The target, Trk system potassium uptake protein TrkA: MRYLIVGCGRVGSTLALRLARAGHDVTVVDESSTAFRRVGRDFPGKLVLGTGIDVDVLRRAGADSADGFAAVTQGDNRNIMAALIAQQHFKIKRVVARIYDPERSYMYRDFGISTVCPTTVGARLIANALVEEHYQSLLFDRADVEIVEHTVNAESAGRKVQELTVPDKTQVTLVVRAQRSIIPTPDLRLEAGDQIVAIVRSEVVEEYRRLFNAPLAKAV

The starting design, a 93-residue minibinder: SLTKTEQIEKLLSQFFASDSLAEKVKYLIEMVKLHKEKGVKDLNIYHVLAEYLRDNVKSEETKKIIASLAKKYSGNDADNILKMFNELLSYLQ

This is the structural model for those sequences.
């Protein structure tokens, strides 16, 4: 697959390296040649100096044959404009823009532009770490399902995975034990210190938390 | 609705494909009206599209007019943006 990334900052360089390691053809566009240092000298992809809102720059970067496009500069307006040019001029089907202002994402969706807002993602992660022991899912932009991560305590040890499973409500998907990842069977018995990843419907998250915290989370 | 969203997507495609500045502005006006009907309060995207117009017109006088109107009507609400685009359309006719 051929990917075009506008912006070689911290996110852009990390994205470029990740996609290149996955075996994709990657081109990075940035206005600053110094920014290209972030991908390192052995970066197998192409580097193009220029602005992502210049059609000639994007064409030189291979936008005519790109399978995907990401605009991840520091400026929301520039990212959206670059994404619009990619979508409308170059007809790139997979276009993603980073935005910092979450209140505008629904409007951009009406233009067929997918957006990622680090502010919303970061605030959600920090809130989960600050307030609760469980994660909300960052992988599901849905109101009705969450992915939770929690640790098996001494009181919950010995329970089978099926005892945490409720059809259409909860499903244990991963158990990490002594740094080994186990895709559990229903009969797998939990041990103290196991890390559990489960998919839980939002409507039962409190019941799930309560069930699992019952030995530890005596409400005081 | 999905119907209004489909209309906006089509108008956006027509906006980019048109060679007529006056037609482009008419497409923008229709998109703003649709977003207003959807209850969207912050329509910043239309300032972004106005900047795109400014940067892609040949006439330096027209570039200055677009820039001036964007400053005069700097708000992101639908009524402000409609005033901006209606005044631009009037200049072009």
């Amino acid at each position: 697959m051929r990917y075009l990334i506008v912006g070689c900052g911290r996110v852009g360089s990390t994205l470029a390296l990740r996609l290149a390691r996955a075996g994709h053809d990657v081109t990075v566009v940035d206005e600053s040649s110094t920014a290209f240092r972030r991908v390192g000298r052995d970066f197998p992809g192409k580097l193009v100096l220029g602005t992502g809102i210049d059609v000639d720059v994007l064409r030189r970067a291979g936008a005519d044959s790109a399978d995907g496009f990401a605009a991840v500069t520091q400026g929301d307006n520039r990212n959206i404009m670059a994404a619009l040019i990619a979508q409308q001029h170059f007809k790139i089907k997979r276009v993603v823009a980073r935005i910092y202002d979450p209140e505008r994402s629904y409007m951009y969706r009406d233009f067929g532009i997918s957006t990622v807002c680090p502010t919303t993602v970061g605030a959600r992660l920090i809130a989960n770490a600050l307030v609760e022991e469980h994660y909300q899912s960052l992988l599901f932009d849905r109101a009705d399902v969450e992915i939770v991560e929690h640790t098996v305590n001494a009181e919950s040890a010995g329970r089978k995975v099926q005892e945490l499973t409720v059809p259409d409500k909860t499903q244990v998907t991963l158990v990490v034990r002594a740094q080994r990842s186990i895709i559990p069977t229903p009969d797998l018995r939990l041990e103290a210190g196991d890390q559990i990843v489960a998919i839980v419907r939002s409507e039962v998250v409190e019941e799930y938390r309560r069930l699992f915290n019952a030995p530890l989370a005596k409400a005081v | 609705s999905l119907t209004k969203t489909e209309q906006i997507e089509k108008l956006l495609s027509q906006f980019f494909a048109s060679d007529s500045l006056a037609e482009k502005v008419k497409y923008l006006i229709e998109m703003v009206k649709l977003h207003k009907e959807k209850g969207v309060k912050d329509l910043n995207i239309y300032h972004v599209l106005a900047e795109y117009l400014r940067d892609n017109v040949k006439s330096e006088e027209t570039k200055k007019i677009i820039a001036s109107l964007a400053k005069k009507y700097s708000g992101n609400d639908a009524d402000n943006i409609l005033k901006m685009f209606n005044e631009l359309l009037s200049y072009l006719q």

The site on TrkA is mostly helical. Target residues Ile80, Met81, Leu84, Ile85, Met107 and Phe111 form a hydrophobic surface, accompanied by polar Asn77 and charged Arg78, Arg104 and Asp110. The binder meets it with three helices and a loop.

Every structure and binding outcome here comes from computation rather than measurement. Each mutant is built on and compared with the reference, the best design so far, and its replacements carry forward only if it becomes the new reference.

Q: Binder Lys38, in helix 2, forms a salt bridge with target Asp110. What does K38Q do?

A: Computed binding goes down. Glutamine hardly reaches Asp110, and binder Phe16 loses contact with target Met81. The missing charge pair may contribute, though it need not be the whole cause.

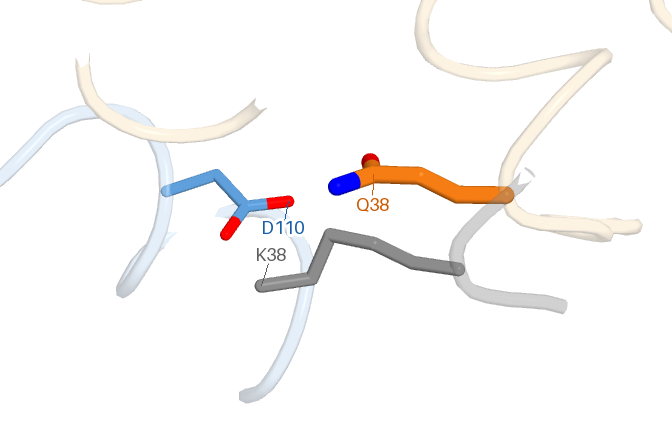
K38Q beside target Asp110, with the old side chain in gray, the new one in orange and the target in blue. These views use one predicted model apiece and draw its polar contacts as dashes; the text follows the consensus of the predictions, so the two can differ.

Q: Binder Ser13 in helix 1 grazes target Gln88, while binder Val48 in helix 3 rests against target Asn77 and Met81. How does S13G+V48Q fare?

A: The pair is predicted to impair binding. Both positions keep their partners, so the contacts offer no explanation. Glycine may destabilize the helix, but neither replacement is tested alone.

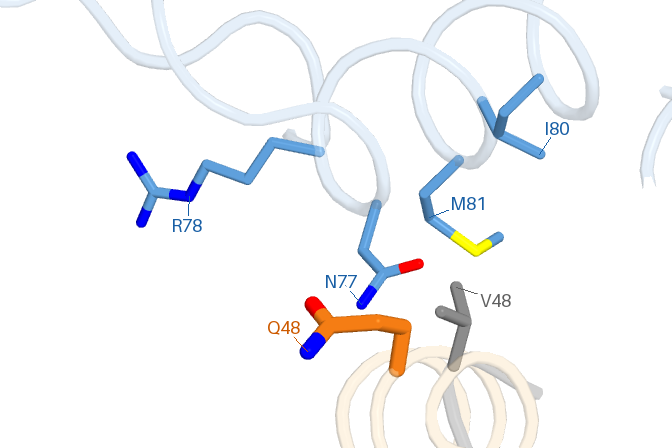
V48Q with target Asn77, Arg78, Ile80 and Met81.

Q: Binder Phe16, in helix 1, lies against target Met81, Leu84 and Gln88. What follows from F16D?

A: Computed binding stays about level. However, the binder adopts a different pose, with Asp16 contacting target Tyr106 and Met107 and hydrogen bonding to the latter's backbone. The result therefore does not show that aspartate suits the original hydrophobic patch.

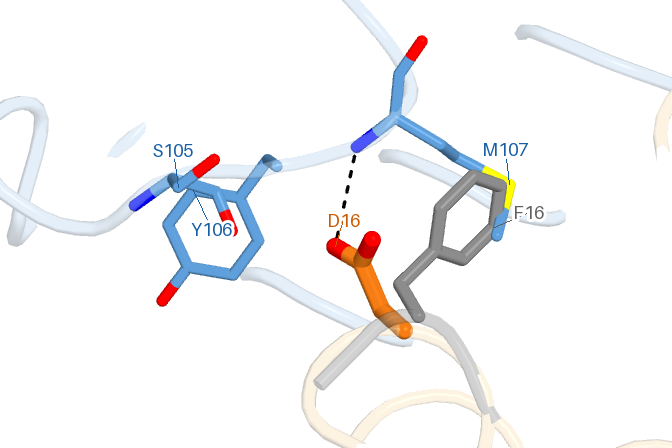
F16D with target Ser105, Tyr106 and Met107, the old binder superimposed on the new pose.

Q: Binder Asp42, in the loop, makes a salt bridge to target Arg104. What is the effect of D42Q?

A: It is predicted to be neutral. Glutamine gives up the bridge and only brushes target Tyr106 and Met107, suggesting that this charge pair is dispensable here.

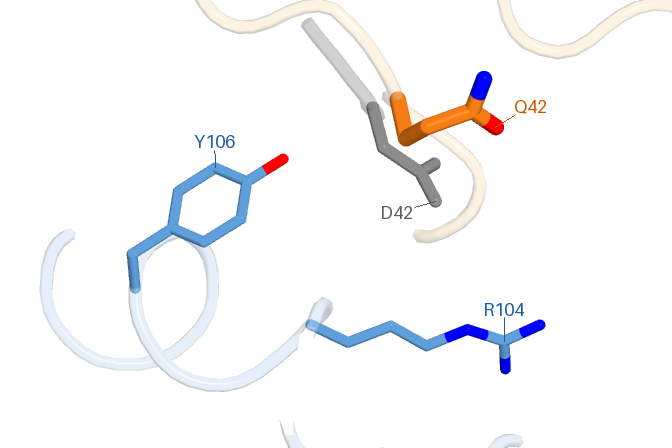
D42Q with target Arg104 and Tyr106.

Q: Binder Glu9 in helix 1 skims target Arg109, Asp110 and Gly112, and binder Val48 contacts target Asn77 and Met81. What about E9Q+V48E?

A: Computed binding goes up, and this mutant becomes the reference. Gln9 hydrogen bonds to the backbone of target Arg109, while Glu48 keeps valine's partners and adds a salt bridge to target Arg78. Either interaction could help, as could removing a negative charge near Asp110, but their contributions are not separated.

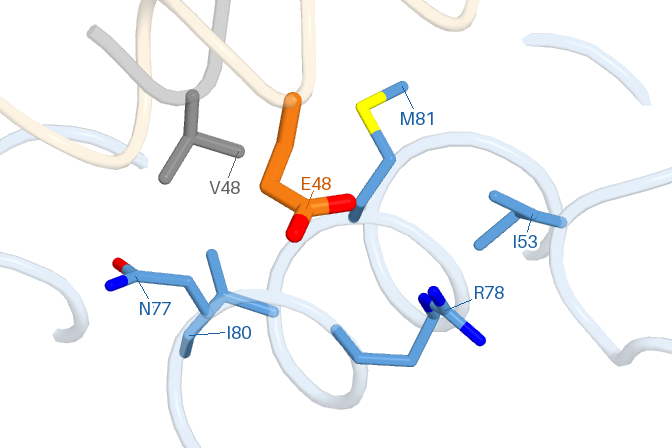
V48E with target Ile53, Asn77, Arg78, Ile80 and Met81.

Q: Binder Thr62, in helix 4, has no lasting contact with the target. How does T62I compare?

A: Predicted binding is essentially unchanged. Isoleucine finds no partner either, as expected for a position away from the interface.

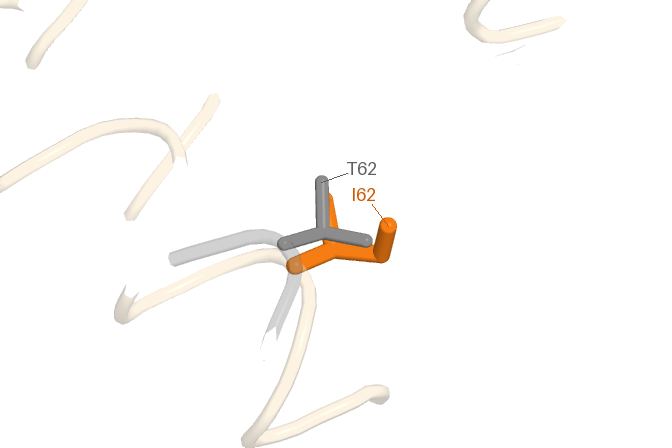
T62I, with no target residue near enough to show.

Q: Binder Leu12, in helix 1, sits against target Leu84 and Phe111. What happens with L12W?

A: The replacement is predicted to be strongly deleterious. Tryptophan keeps both partners, but binder Met31, His35 and Glu48 lose their packing against target Phe111, Asp110 and Met81, respectively. Although binder Glu51 gains contact with target Ile53, the bulky ring probably disturbs the surrounding fit.

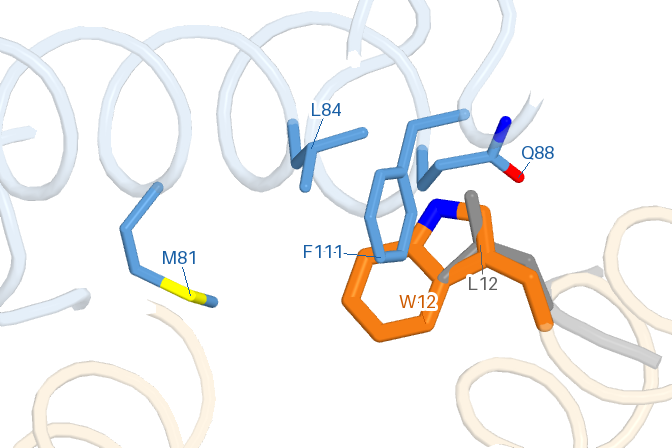
L12W with target Met81, Leu84, Gln88 and Phe111.

Q: In the binder loop, Val40 leans on target Tyr106, which binder Leu43 just reaches. What does V40L+L43M do?

A: Computed binding holds steady. Leu40 contacts target Tyr106 and Met107, while Met43 has no consistent partner. Binder Gln9 gains a hydrogen bond to the backbone of target Asp110, and binder Glu51 meets target Ile53, yet these additions bring no net predicted benefit.

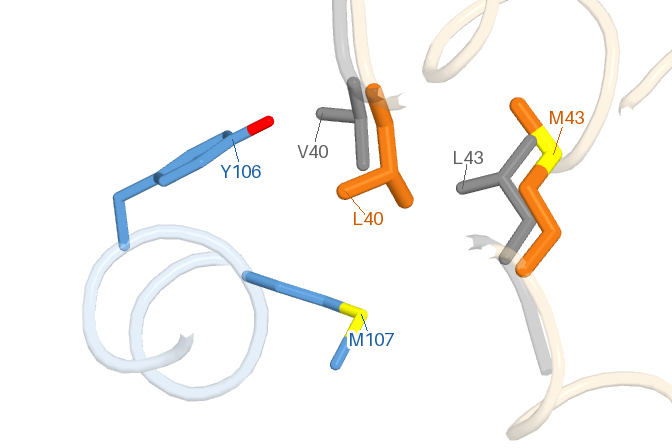
V40L+L43M with target Tyr106 and Met107.

Q: Binder Gln9 hydrogen bonds to the backbone of target Arg109, and binder Ile45 in helix 3 nestles among target Asn77, Ile80, Met107 and Phe111. How does Q9Y+I45L fare?

A: Computed binding goes down sharply. Tyr9 trades the hydrogen bond for packing against target Phe111 and Gly112, while Leu45 keeps isoleucine's partners and adds target Tyr108. The lost bond, tyrosine's bulk or leucine's different branching could each be responsible.

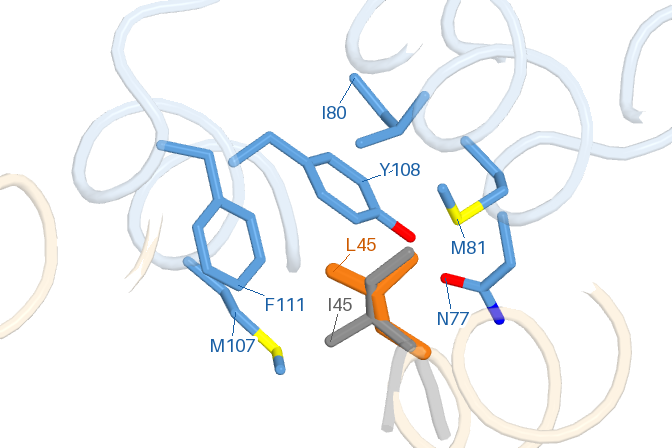
I45L with target Asn77, Ile80, Met107, Tyr108 and Phe111.

Q: Binder Asp42 pairs with target Arg104, and its backbone now hydrogen bonds to target Tyr106. What comes of D42M?

A: It is predicted to impair binding. Methionine makes no stable target contact. Since glutamine also loses the salt bridge and is tolerated, the cost may lie in the lost backbone bond or in making this loop position hydrophobic.

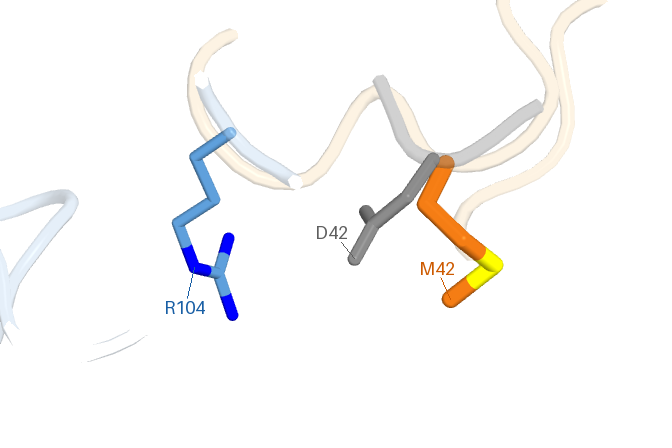
D42M with target Arg104.

Q: In helix 3, binder Asn44 touches and hydrogen bonds to target Asn77, and binder Ile45 contacts target Asn77, Ile80, Met107 and Phe111. What about N44S+I45M?

A: The pair is predicted to improve binding and joins the reference. Ser44 keeps the hydrogen bond, and Met45 additionally reaches target Met81 and Tyr108. Binder His35 and Leu43 gain contact with target Met107, and binder Gln9 shifts its hydrogen bond from the backbone of target Arg109 to that of Asp110. A smaller polar residue beside a flexible hydrophobic one may let the surfaces settle closer.

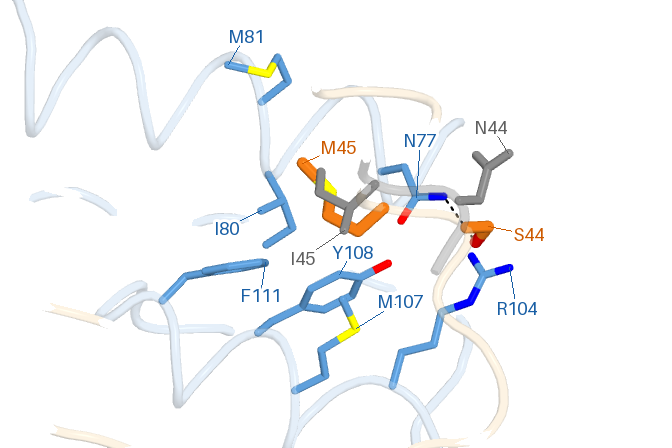
N44S+I45M with target Asn77, Ile80, Met81, Met107, Tyr108 and Phe111.

Q: Binder Asp55, further along helix 3, has no regular target partner. What does D55I do?

A: The replacement is predicted to be beneficial and is carried forward. Isoleucine settles against target loop residues Ile53 and Asp54, although a salt bridge between binder Glu51 and target Arg78 is lost. It probably extends the hydrophobic interface while removing a like charge near Asp54.

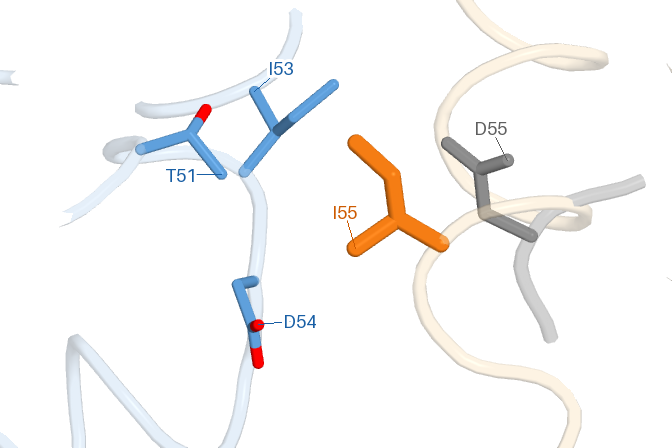
D55I with target Thr51, Ile53 and Asp54.

Q: Binder Met45 now contacts target Asn77, Ile80, Met81, Met107 and Phe111. What happens on reverting it with M45I?

A: Computed binding is about the same, so the reference keeps methionine. Isoleucine retains all those partners except Met81. Binder Tyr46 leaves target Met107, and binder Glu51 meets target Ile53. Either side chain apparently fits, hinting that binder Ser44 matters in the earlier pair, though it is never tested alone.

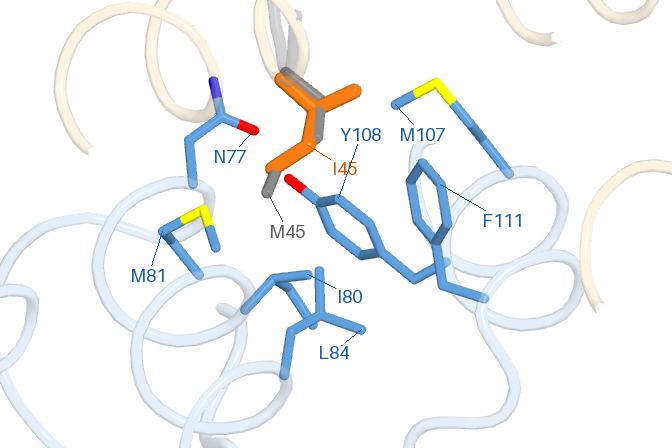
M45I with target Asn77, Ile80, Met81, Met107 and Phe111.

Q: Binder Met31 in helix 2 touches target Phe111, and binder Tyr52 in helix 3 covers target Met81 and Ile85. How does M31F+Y52G compare?

A: This mutant is predicted to be deleterious. Phe31 has no lasting target contact, Gly52 scarcely reaches target Ile53 and Met81, and binder Phe16 loses Met81. Reduced hydrophobic packing is a likely cause, perhaps with glycine loosening the helix, but neither replacement can be singled out.

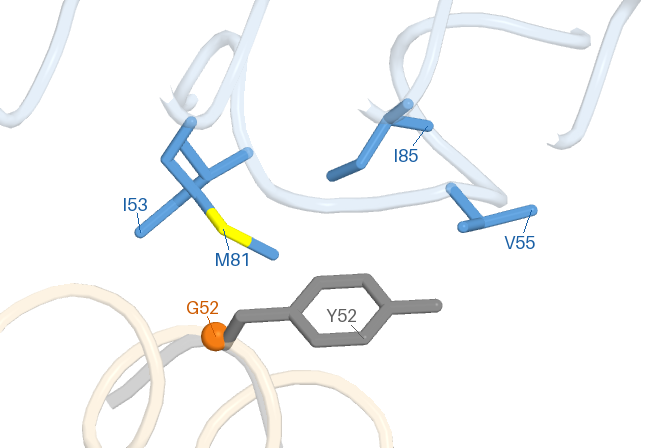
Y52G with target Ile53, Val55, Met81 and Ile85.

Q: Binder Glu30 in helix 2 lacks a regular partner, while binder Leu49 in helix 3 rests on target Met81. What follows from E30Q+L49F?

A: Predicted binding hardly moves. Gln30 stays unengaged, Phe49 adds target Leu84 and Phe111, and binder Glu51 meets target Ile53. There seems to be room for the ring, without a clear advantage.

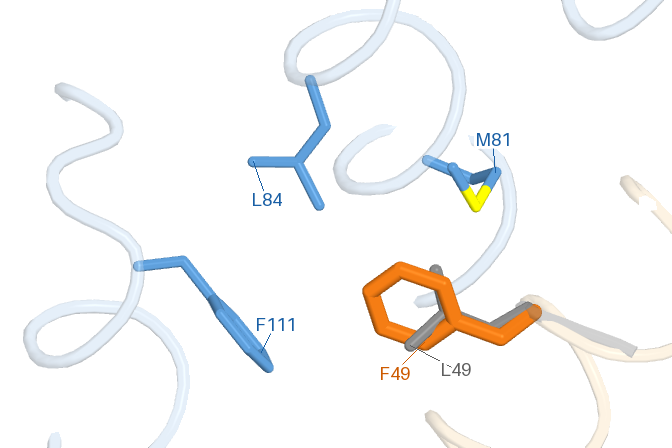
L49F with target Met81, Leu84 and Phe111.

Q: Binder Lys38 still forms its salt bridge with target Asp110. What is the effect of K38H?

A: It is predicted to be neutral, although histidine makes no consistent target contact. The bridge thus appears unnecessary in this reference, and the contacts do not explain why glutamine fares worse in the starting design.

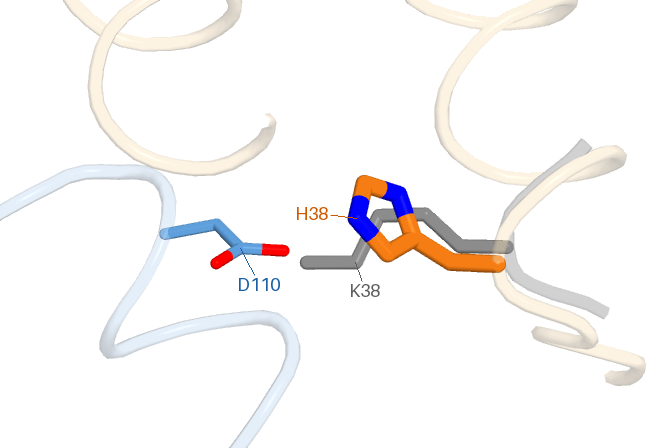
K38H with target Asp110.

Q: Binder Tyr46, in helix 3, lies against target Met107. How does Y46W fare?

A: Computed binding remains level. Tryptophan contacts target Phe111 instead, while binder Ile8 and Met31 lose touch with that ring, so gains and losses may cancel.

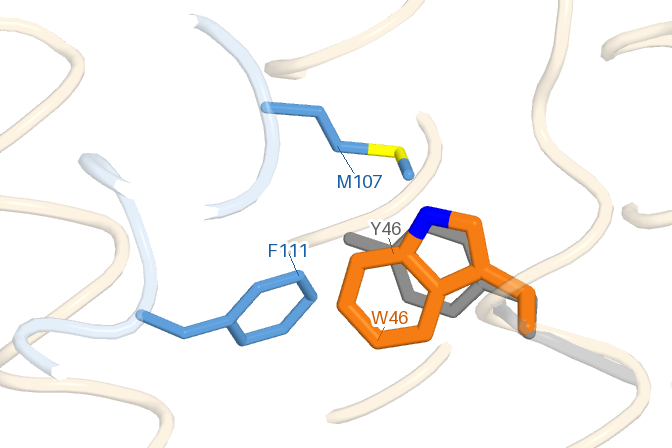
Y46W with target Met107 and Phe111.

Q: Binder Glu48 contacts target Asn77, Arg78 and Met81, forming a salt bridge with the arginine. What does E48A do?

A: Little changes in predicted binding. Alanine keeps only Asn77, and binder Glu51 gains target Ile53. This bridge also looks dispensable, which cautions against crediting it for the predicted gain from E9Q+V48E.

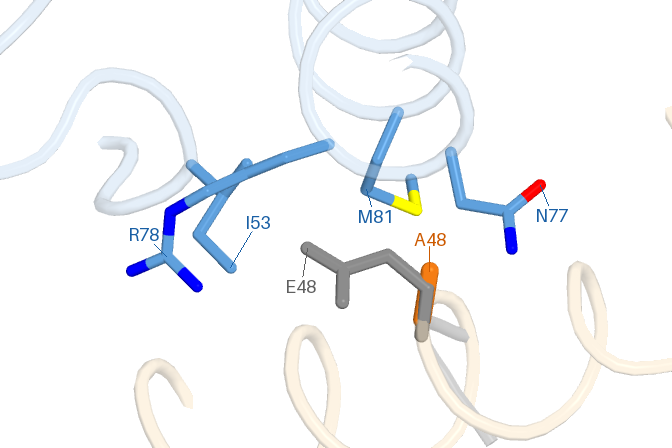
E48A with target Ile53, Asn77, Arg78 and Met81.

The best design overall carries E9Q+N44S+I45M+V48E+D55I. It is predicted to bind far better than the starting design, and its interface is modelled with confidence.

Its sequence: SLTKTEQIQKLLSQFFASDSLAEKVKYLIEMVKLHKEKGVKDLSMYHELAEYLRINVKSEETKKIIASLAKKYSGNDADNILKMFNELLSYLQ

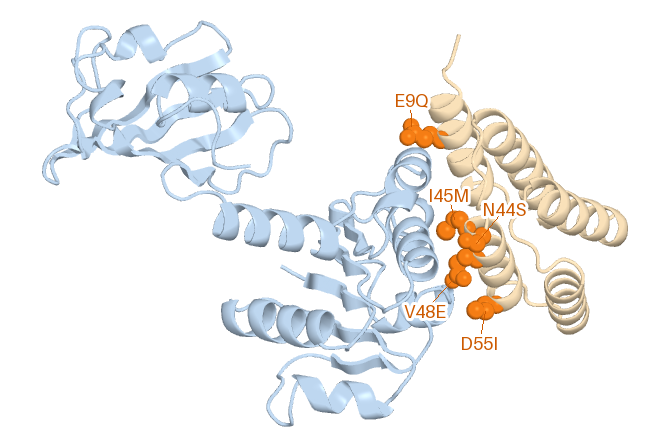
The final complex, with the target in pale blue, the binder in pale orange and side chains that differ from the start as orange spheres.

Against TrkA, the predictions favor a closely fitting hydrophobic face. Binder Ile8, Leu12 and Met31 gather around target Phe111, while binder Phe16, Met45, Leu49 and Tyr52 cover target Met81 and its neighbors. Methionine or isoleucine serves at binder position 45. Isoleucine at binder position 55, reaching target Ile53 and Asp54, is the one replacement predicted to help on its own.

Around this face, the favored design places hydrogen-bonding side chains: binder Thr5 and His35 at target Asp110, and binder Ser44 at target Asn77. It also has glutamine at binder position 9, though both Gln9 and Ser44 are supported only as parts of pairs. The salt bridges from binder positions 38, 42 and 48 can each be given up, depending on the replacement and its context.

The predictions argue against tryptophan at binder position 12, glutamine at 38 and methionine at 42, as well as Q9Y+I45L and both pairs that put glycine in a helix. They favor extending the hydrophobic face at its edge while preserving the fit at its center, where added contacts alone do not reliably raise computed binding.